# Fitting a nanobody to a DUF2293 protein

The nanobody in this post covers a mostly helical patch on a DUF2293 domain-containing protein from *Methylosinus*. Two stretches of helix and the short loop between them present methionine, leucine and valine side chains, mixed with serines, glycines and charged residues.

The target sequence: MADSTNLRSTDRSRFKIPQVLKHMRLHHPNCPSKHRGAIVARVAGRAWIEANIGKAVGITMDCYVRHTLTEYEGLLASGMNRDVARKMVKSKVDETIASWAPAPAS

The starting nanobody: QVQLVESGGGLVQAGGSLRLSCAASGFTIKTYLMAWYRQAPGKEREWVAAIDYNGSDTKYADSVKGRFTISRDNAKNTVYLQMNSLKPEDTAVYYCYVVTTRSYWGQGTQVTVSA

Nothing here is measured in a lab: the structures are predicted, and each outcome reflects how a computer model rates the interface. Residues are numbered sequentially along each chain, not by an antibody scheme.

At the start, the nanobody meets the target with its three binding loops (CDR1, CDR2 and CDR3) and its framework residues Tyr37, Trp47 and Trp105. A script picks substitutions and applies them to the best design so far, which we call the working design.

## 1. What does Thr28→Ser do?

The design ranks about the same, so the starting sequence remains the working design. Binder position 28 lies in CDR1, and neither side chain makes lasting contact with the target. Removing a methyl group away from the interface appears to matter little.

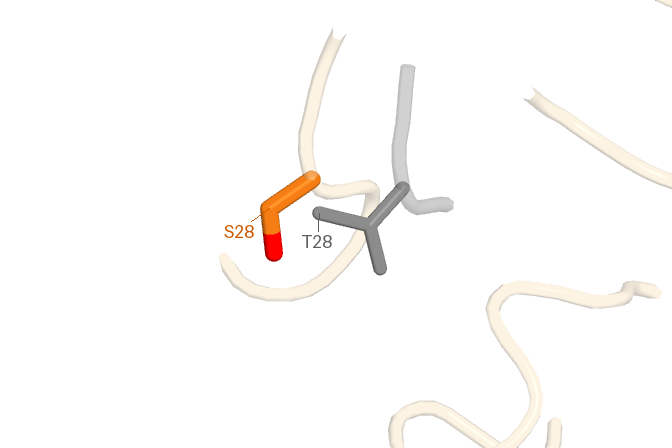
Thr28→Ser, with the old side chain in gray and the new one in orange; target residues are blue in close-ups, though none is near enough to appear here. Throughout, dashed lines are the polar contacts of just the one model drawn; the text counts only contacts that most of the models share.

## 2. How do Asp57→Val and Tyr97→Phe fare together?

This design ranks far higher and becomes the working design. In CDR2, Asp57 only grazes the target's Lys87 and Met88, whereas Val57 rests against Met88. In CDR3, Phe97 keeps the contact with target Ser78 but lacks tyrosine's hydroxyl, and the hydrogen bond to the backbone of target Gly74 disappears.

Elsewhere, the backbone of binder Leu33 gains a hydrogen bond to target Glu71, and binder Lys59 comes near the similarly charged target Lys87. A nonpolar neighbor plausibly suits Met88 better than a carboxylate does, but the two substitutions' contributions cannot be separated.

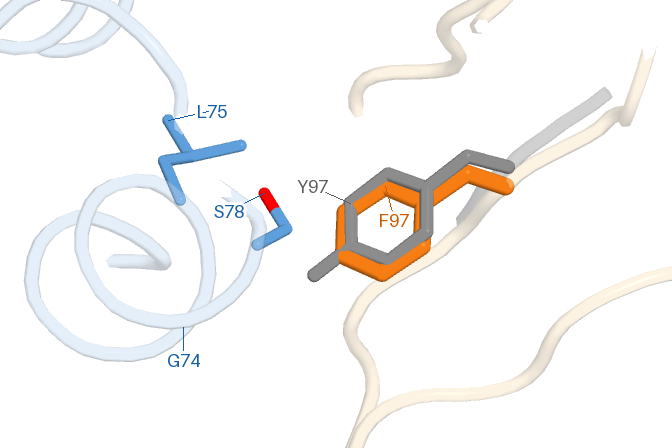
Tyr97→Phe beside target Gly74, Leu75 and Ser78.

## 3. What comes of Thr31→Val, Tyr32→Glu and Leu33→Phe?

The result ranks far lower and is set aside. With these CDR1 changes, the nanobody sits differently on the target. Its positions 31 and 32 lose their faint contacts around target Glu71. Leu33 had bonded to Glu71 through its backbone and leaned on target Leu75 and Met88, while Phe33 lies against Val84, Lys87 and Met88. The ring may be too large for the original site, though a new negative charge near Glu71 could also contribute.

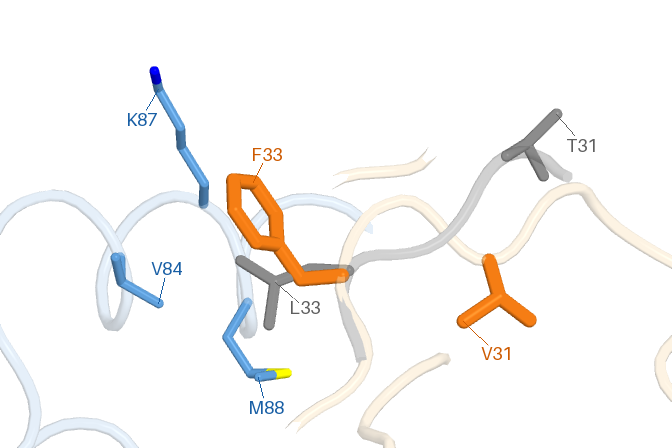
Leu33→Phe and Thr31→Val, with the old binder overlaid on the new pose near target Val84, Lys87 and Met88.

## 4. Where do Ile51→Trp and Tyr53→Arg lead?

They lead to a much lower rank, and neither is kept. In CDR2, Trp51 has only the marginal contact with target Met88 that isoleucine had. Arg53 gives up tyrosine's hydrogen bond to target Glu95 and lies against target Lys92, putting positive charges side by side. The binder also loses its Leu33 backbone bond to Glu71 and its Val57 contact with Met88. Charge repulsion and tryptophan's bulk are both plausible causes.

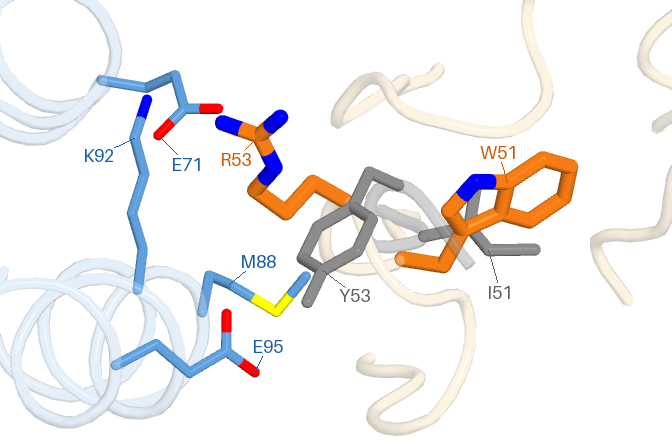
Tyr53→Arg and Ile51→Trp with target Glu71, Met88, Lys92 and Glu95.

## 5. What happens with Leu33→Val?

The design ranks higher, and Val33 joins the working design. This shorter CDR1 residue preserves the backbone hydrogen bond to target Glu71 and the contacts with Leu75 and Met88, and now also fits against Glu71. The backbone of binder Thr31 gains a hydrogen bond to target Lys92. Valine may let the loop settle closer while still offering a nonpolar surface.

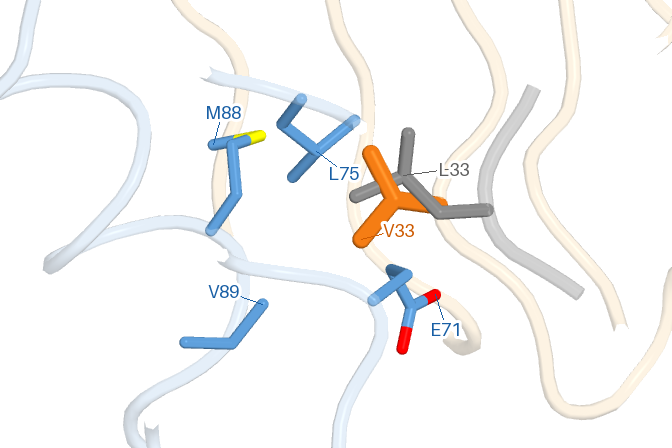
Leu33→Val among target Glu71, Leu75, Met88 and Val89.

## 6. What is the effect of Ala35→Lys and Ser103→Asn?

The pair ranks far lower and is dropped. In the working design, Ala35 of CDR1 just reaches target Met80, and Ser103 of CDR3 skims target Gly74. After the change, the nanobody cannot be placed reliably, so there are no new contacts to interpret. A long, charged lysine could be hard to accommodate beside Met80, but that is an inference from the earlier structure.

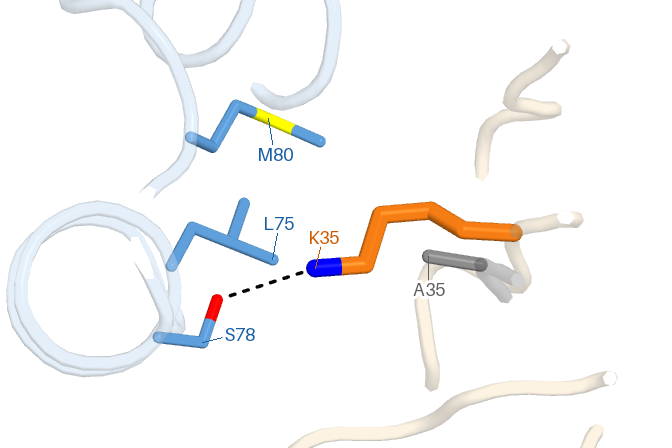
Ala35→Lys with target Leu75, Ser78 and Met80.

## 7. How does Asp52→Tyr compare?

It ranks far lower, so Asp52 stays. The aspartate in CDR2 only brushes target Met88 and Ser91, while tyrosine presses against both and forms a hydrogen bond to the backbone of Lys92. However, binder Thr31 loses its bond to Lys92, and Val33 loses its close fit against Glu71. The large ring seems to make its own contacts at the expense of CDR1.

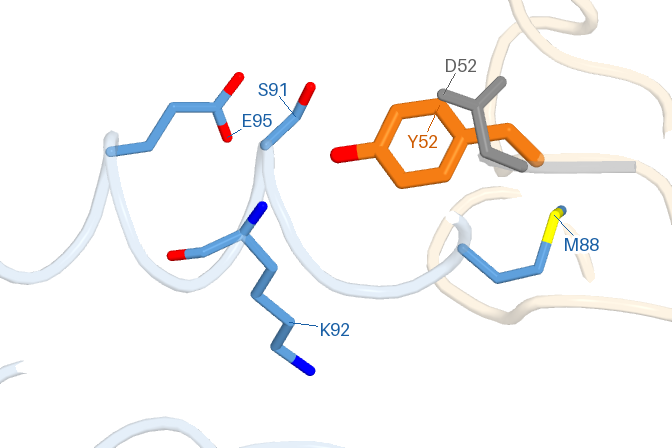
Asp52→Tyr near target Met88, Ser91, Lys92 and Glu95.

## 8. What does Tyr53→Pro change?

The rank is essentially unchanged, and proline is not adopted. This CDR2 position loses its hydrogen bond to target Glu95 and is left with a glancing contact with Met88, while binder Ala50 gains contact with target Met80. The Glu95 bond appears dispensable, or at least easy to compensate for.

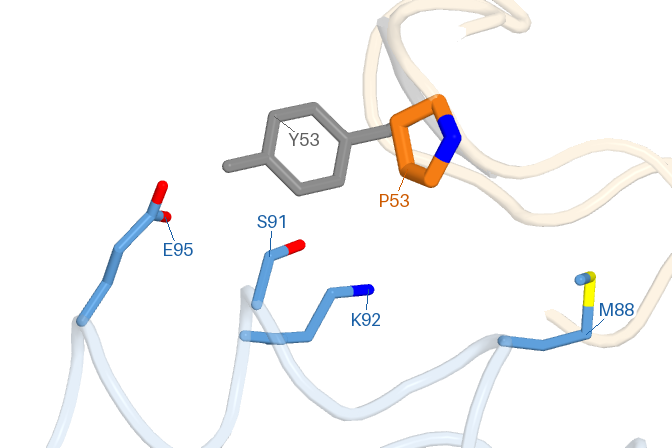
Tyr53→Pro alongside target Met88, Ser91, Lys92 and Glu95.

## 9. How do Val33→Met, Ile51→Tyr and Asp52→Asn fare?

Together they rank much lower, leaving the working design as it is. In CDR1, Met33 still meets target Leu75 and Met88 but loses both the backbone bond and the packing with Glu71. In CDR2, Tyr51 remains peripheral and Asn52 settles against Met88. Hydrogen bonds from binder Thr31 to target Lys92 and from binder Tyr37 to the target's Ser78 backbone also vanish. Crowding at 33 or 51 is a reasonable guess, though no single substitution can be blamed.

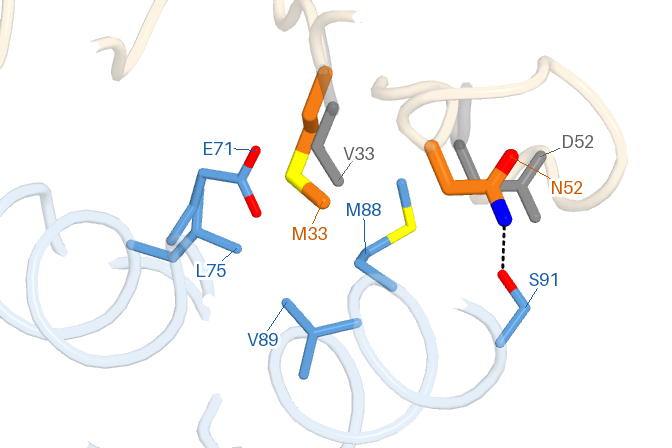
Val33→Met and Asp52→Asn with target Glu71, Leu75, Met88, Val89 and Ser91.

## 10. What follows from Thr31→Glu, Ile51→Arg and Ser103→Tyr?

This combination ranks lower and is not carried forward. In CDR1, Glu31 loses threonine's backbone bond to target Lys92. In CDR2, Arg51 hardly engages target Met88, much like isoleucine. In CDR3, Tyr103 lies against target Gly74 and Ala77, where serine only skimmed Gly74.

Other CDR2 residues gain contacts, but binder Val33 loosens against target Glu71 and binder Tyr37 loses its bond to the Ser78 backbone. The added contacts apparently do not make up for the disturbed ones.

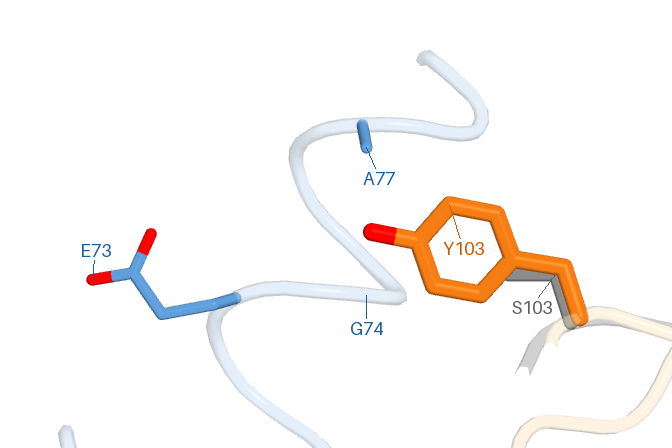
Ser103→Tyr next to target Glu73, Gly74 and Ala77.

## 11. Where does Val33→Thr land?

It ranks lower, and valine stays. Threonine has nearly the same shape, with a hydroxyl replacing a methyl group. It keeps the backbone bond to target Glu71 and the contacts with Leu75 and Met88, but trades packing against Glu71 for a side-chain hydrogen bond. That bond may not repay the cost of taking a hydroxyl out of water and placing it among nonpolar neighbors.

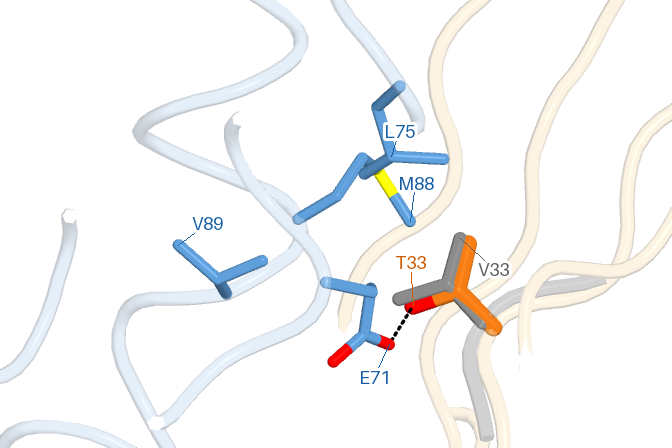
Val33→Thr among target Glu71, Leu75, Met88 and Val89.

## 12. What does Val99→Tyr bring?

The design ranks about level with the working design, which keeps Val99. Both side chains at this CDR3 position lie against target Glu71 and Gly74, and with tyrosine present, binder Ala50 also reaches target Met80. There seems to be room for a ring here, with no clear benefit from it.

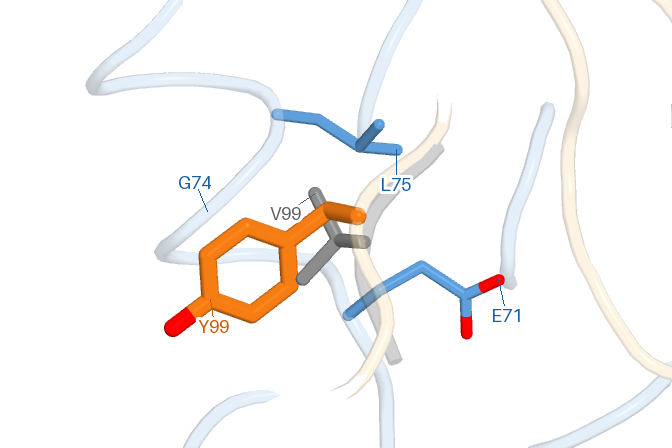
Val99→Tyr beside target Glu71, Gly74 and Leu75.

## 13. What happens with Tyr32→His and Tyr53→Pro?

The rank holds about steady, and the pair is not retained. In CDR1, Tyr32 lightly touches target Glu71 and Lys92, while His32 brushes only Glu71. Pro53 loses the bond to target Glu95 and finds no lasting partner. Binder Thr31's bond to Lys92 and Val33's packing against Glu71 also go. The same CDR1 losses accompany a steep fall in design 7, so contacts alone do not explain these outcomes.

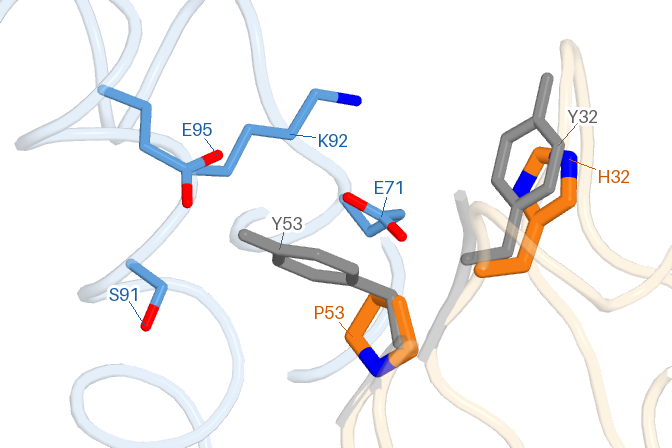
Tyr53→Pro and Tyr32→His with target Glu71, Ser91, Lys92 and Glu95.

## 14. How does Ala35→Met turn out?

Methionine ranks lower, so alanine remains. The longer side chain reaches target Leu75 and Met80, a sensible chemical match, and binder Asp52 and Tyr53 gain contacts too. Yet in the framework, Tyr37 no longer rests on target Ser78, nor Trp47 on target Met80. Filling this space may displace the aromatic residues that already cover it.

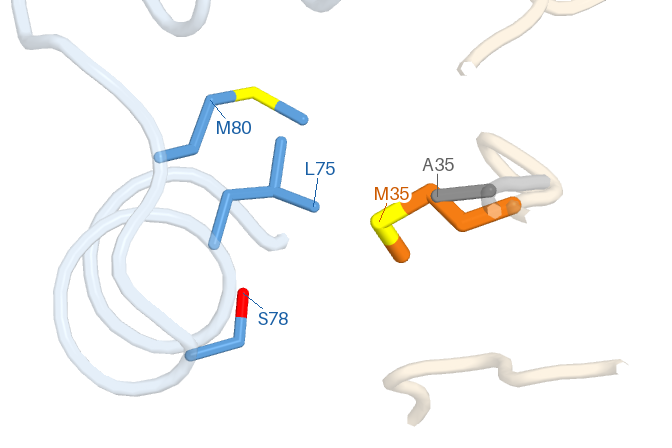
Ala35→Met near target Leu75, Ser78 and Met80.

## 15. What is the effect of Val33→Ser?

The design ranks lower and is passed over. Serine touches target Met88 and bonds to its backbone, and binder Asp52 also gains contact with Met88. However, valine's interactions with target Glu71 and Leu75 are gone. Serine is probably too small and polar to span this site.

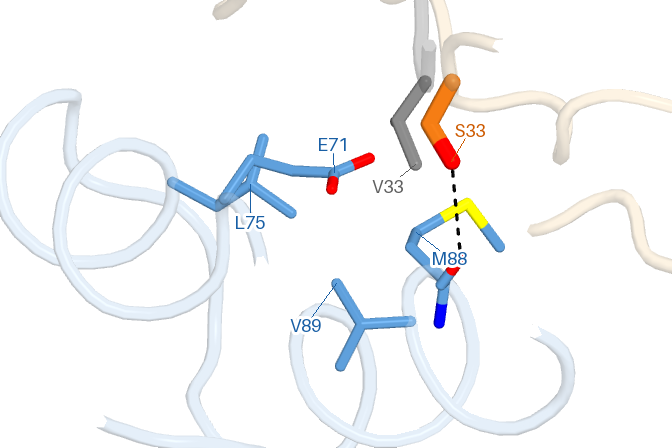
Val33→Ser with target Glu71, Leu75, Met88 and Val89.

## 16. What comes of Thr28→Ser, Tyr32→His and Asp52→Asn?

This set ranks higher and becomes the working design. In CDR1, Ser28 stays clear of the target and His32 only grazes Glu71. In CDR2, Asn52 fits against target Met88, which aspartate merely brushed. Neighboring Tyr53 switches its hydrogen bond from target Glu95 to Glu71 and lies against Glu71 and Val89.

A neutral amide may suit the methionine surface better than a charge. Still, each substitution has appeared earlier in a design that did not improve, so the credit belongs to the combination.

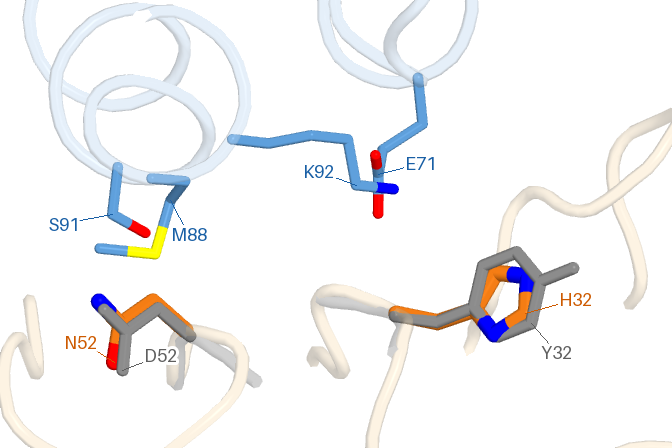
Asp52→Asn and Tyr32→His near target Glu71, Met88, Ser91 and Lys92.

## What this target wants from a binder

Design 16 is the best overall, ranking far higher than the start with a confidently predicted interface. It carries Thr28→Ser, Tyr32→His, Leu33→Val, Asp52→Asn, Asp57→Val and Tyr97→Phe.

Its sequence: QVQLVESGGGLVQAGGSLRLSCAASGFSIKTHVMAWYRQAPGKEREWVAAINYNGSVTKYADSVKGRFTISRDNAKNTVYLQMNSLKPEDTAVYYCFVVTTRSYWGQGTQVTVSA

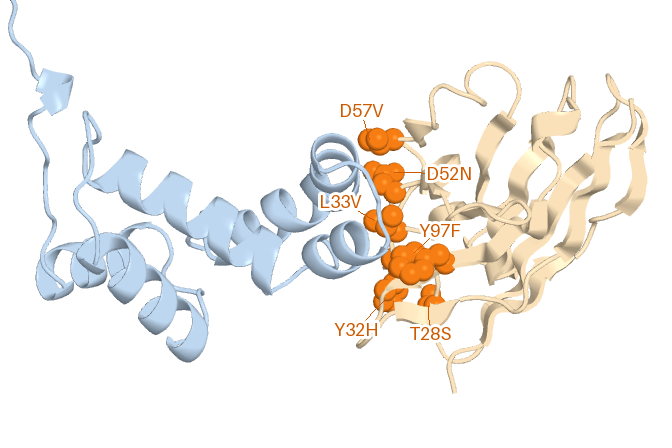
The whole final complex, with the target in pale blue, the binder in pale orange and the side chains that differ from the start as orange spheres.

The predictions most clearly favor a compact, nonpolar side chain at binder position 33. Valine spans target Glu71, Leu75 and Met88 while its backbone bonds to Glu71, and it outranks leucine, threonine and serine in direct comparisons. Nearby, the backbone of binder Thr31 bonds to target Lys92.

Around target Met88, the favored design uses small, uncharged CDR2 residues, Ala50, Asn52 and Val57, along with the long side chain of Lys59. Aromatic binder residues cover the adjoining surface: Tyr37, Phe97 and Trp105 meet target Ser78, and Trp47 meets Met80 and Val84. A small Ala35 appears to leave them room. Binder positions 53 and 99 are more forgiving, accepting proline and tyrosine respectively.

The predictions disfavor tyrosine at binder position 52 and methionine at 35, even though both add contacts of their own. Phenylalanine or methionine at 33, lysine at 35, arginine at 53 and large replacements for Ile51 also deserve caution, although these appear only in combinations. Overall, the predictions favor a close fit of modest, uncharged side chains over the target's nonpolar patch, with the binder's framework aromatics left in place.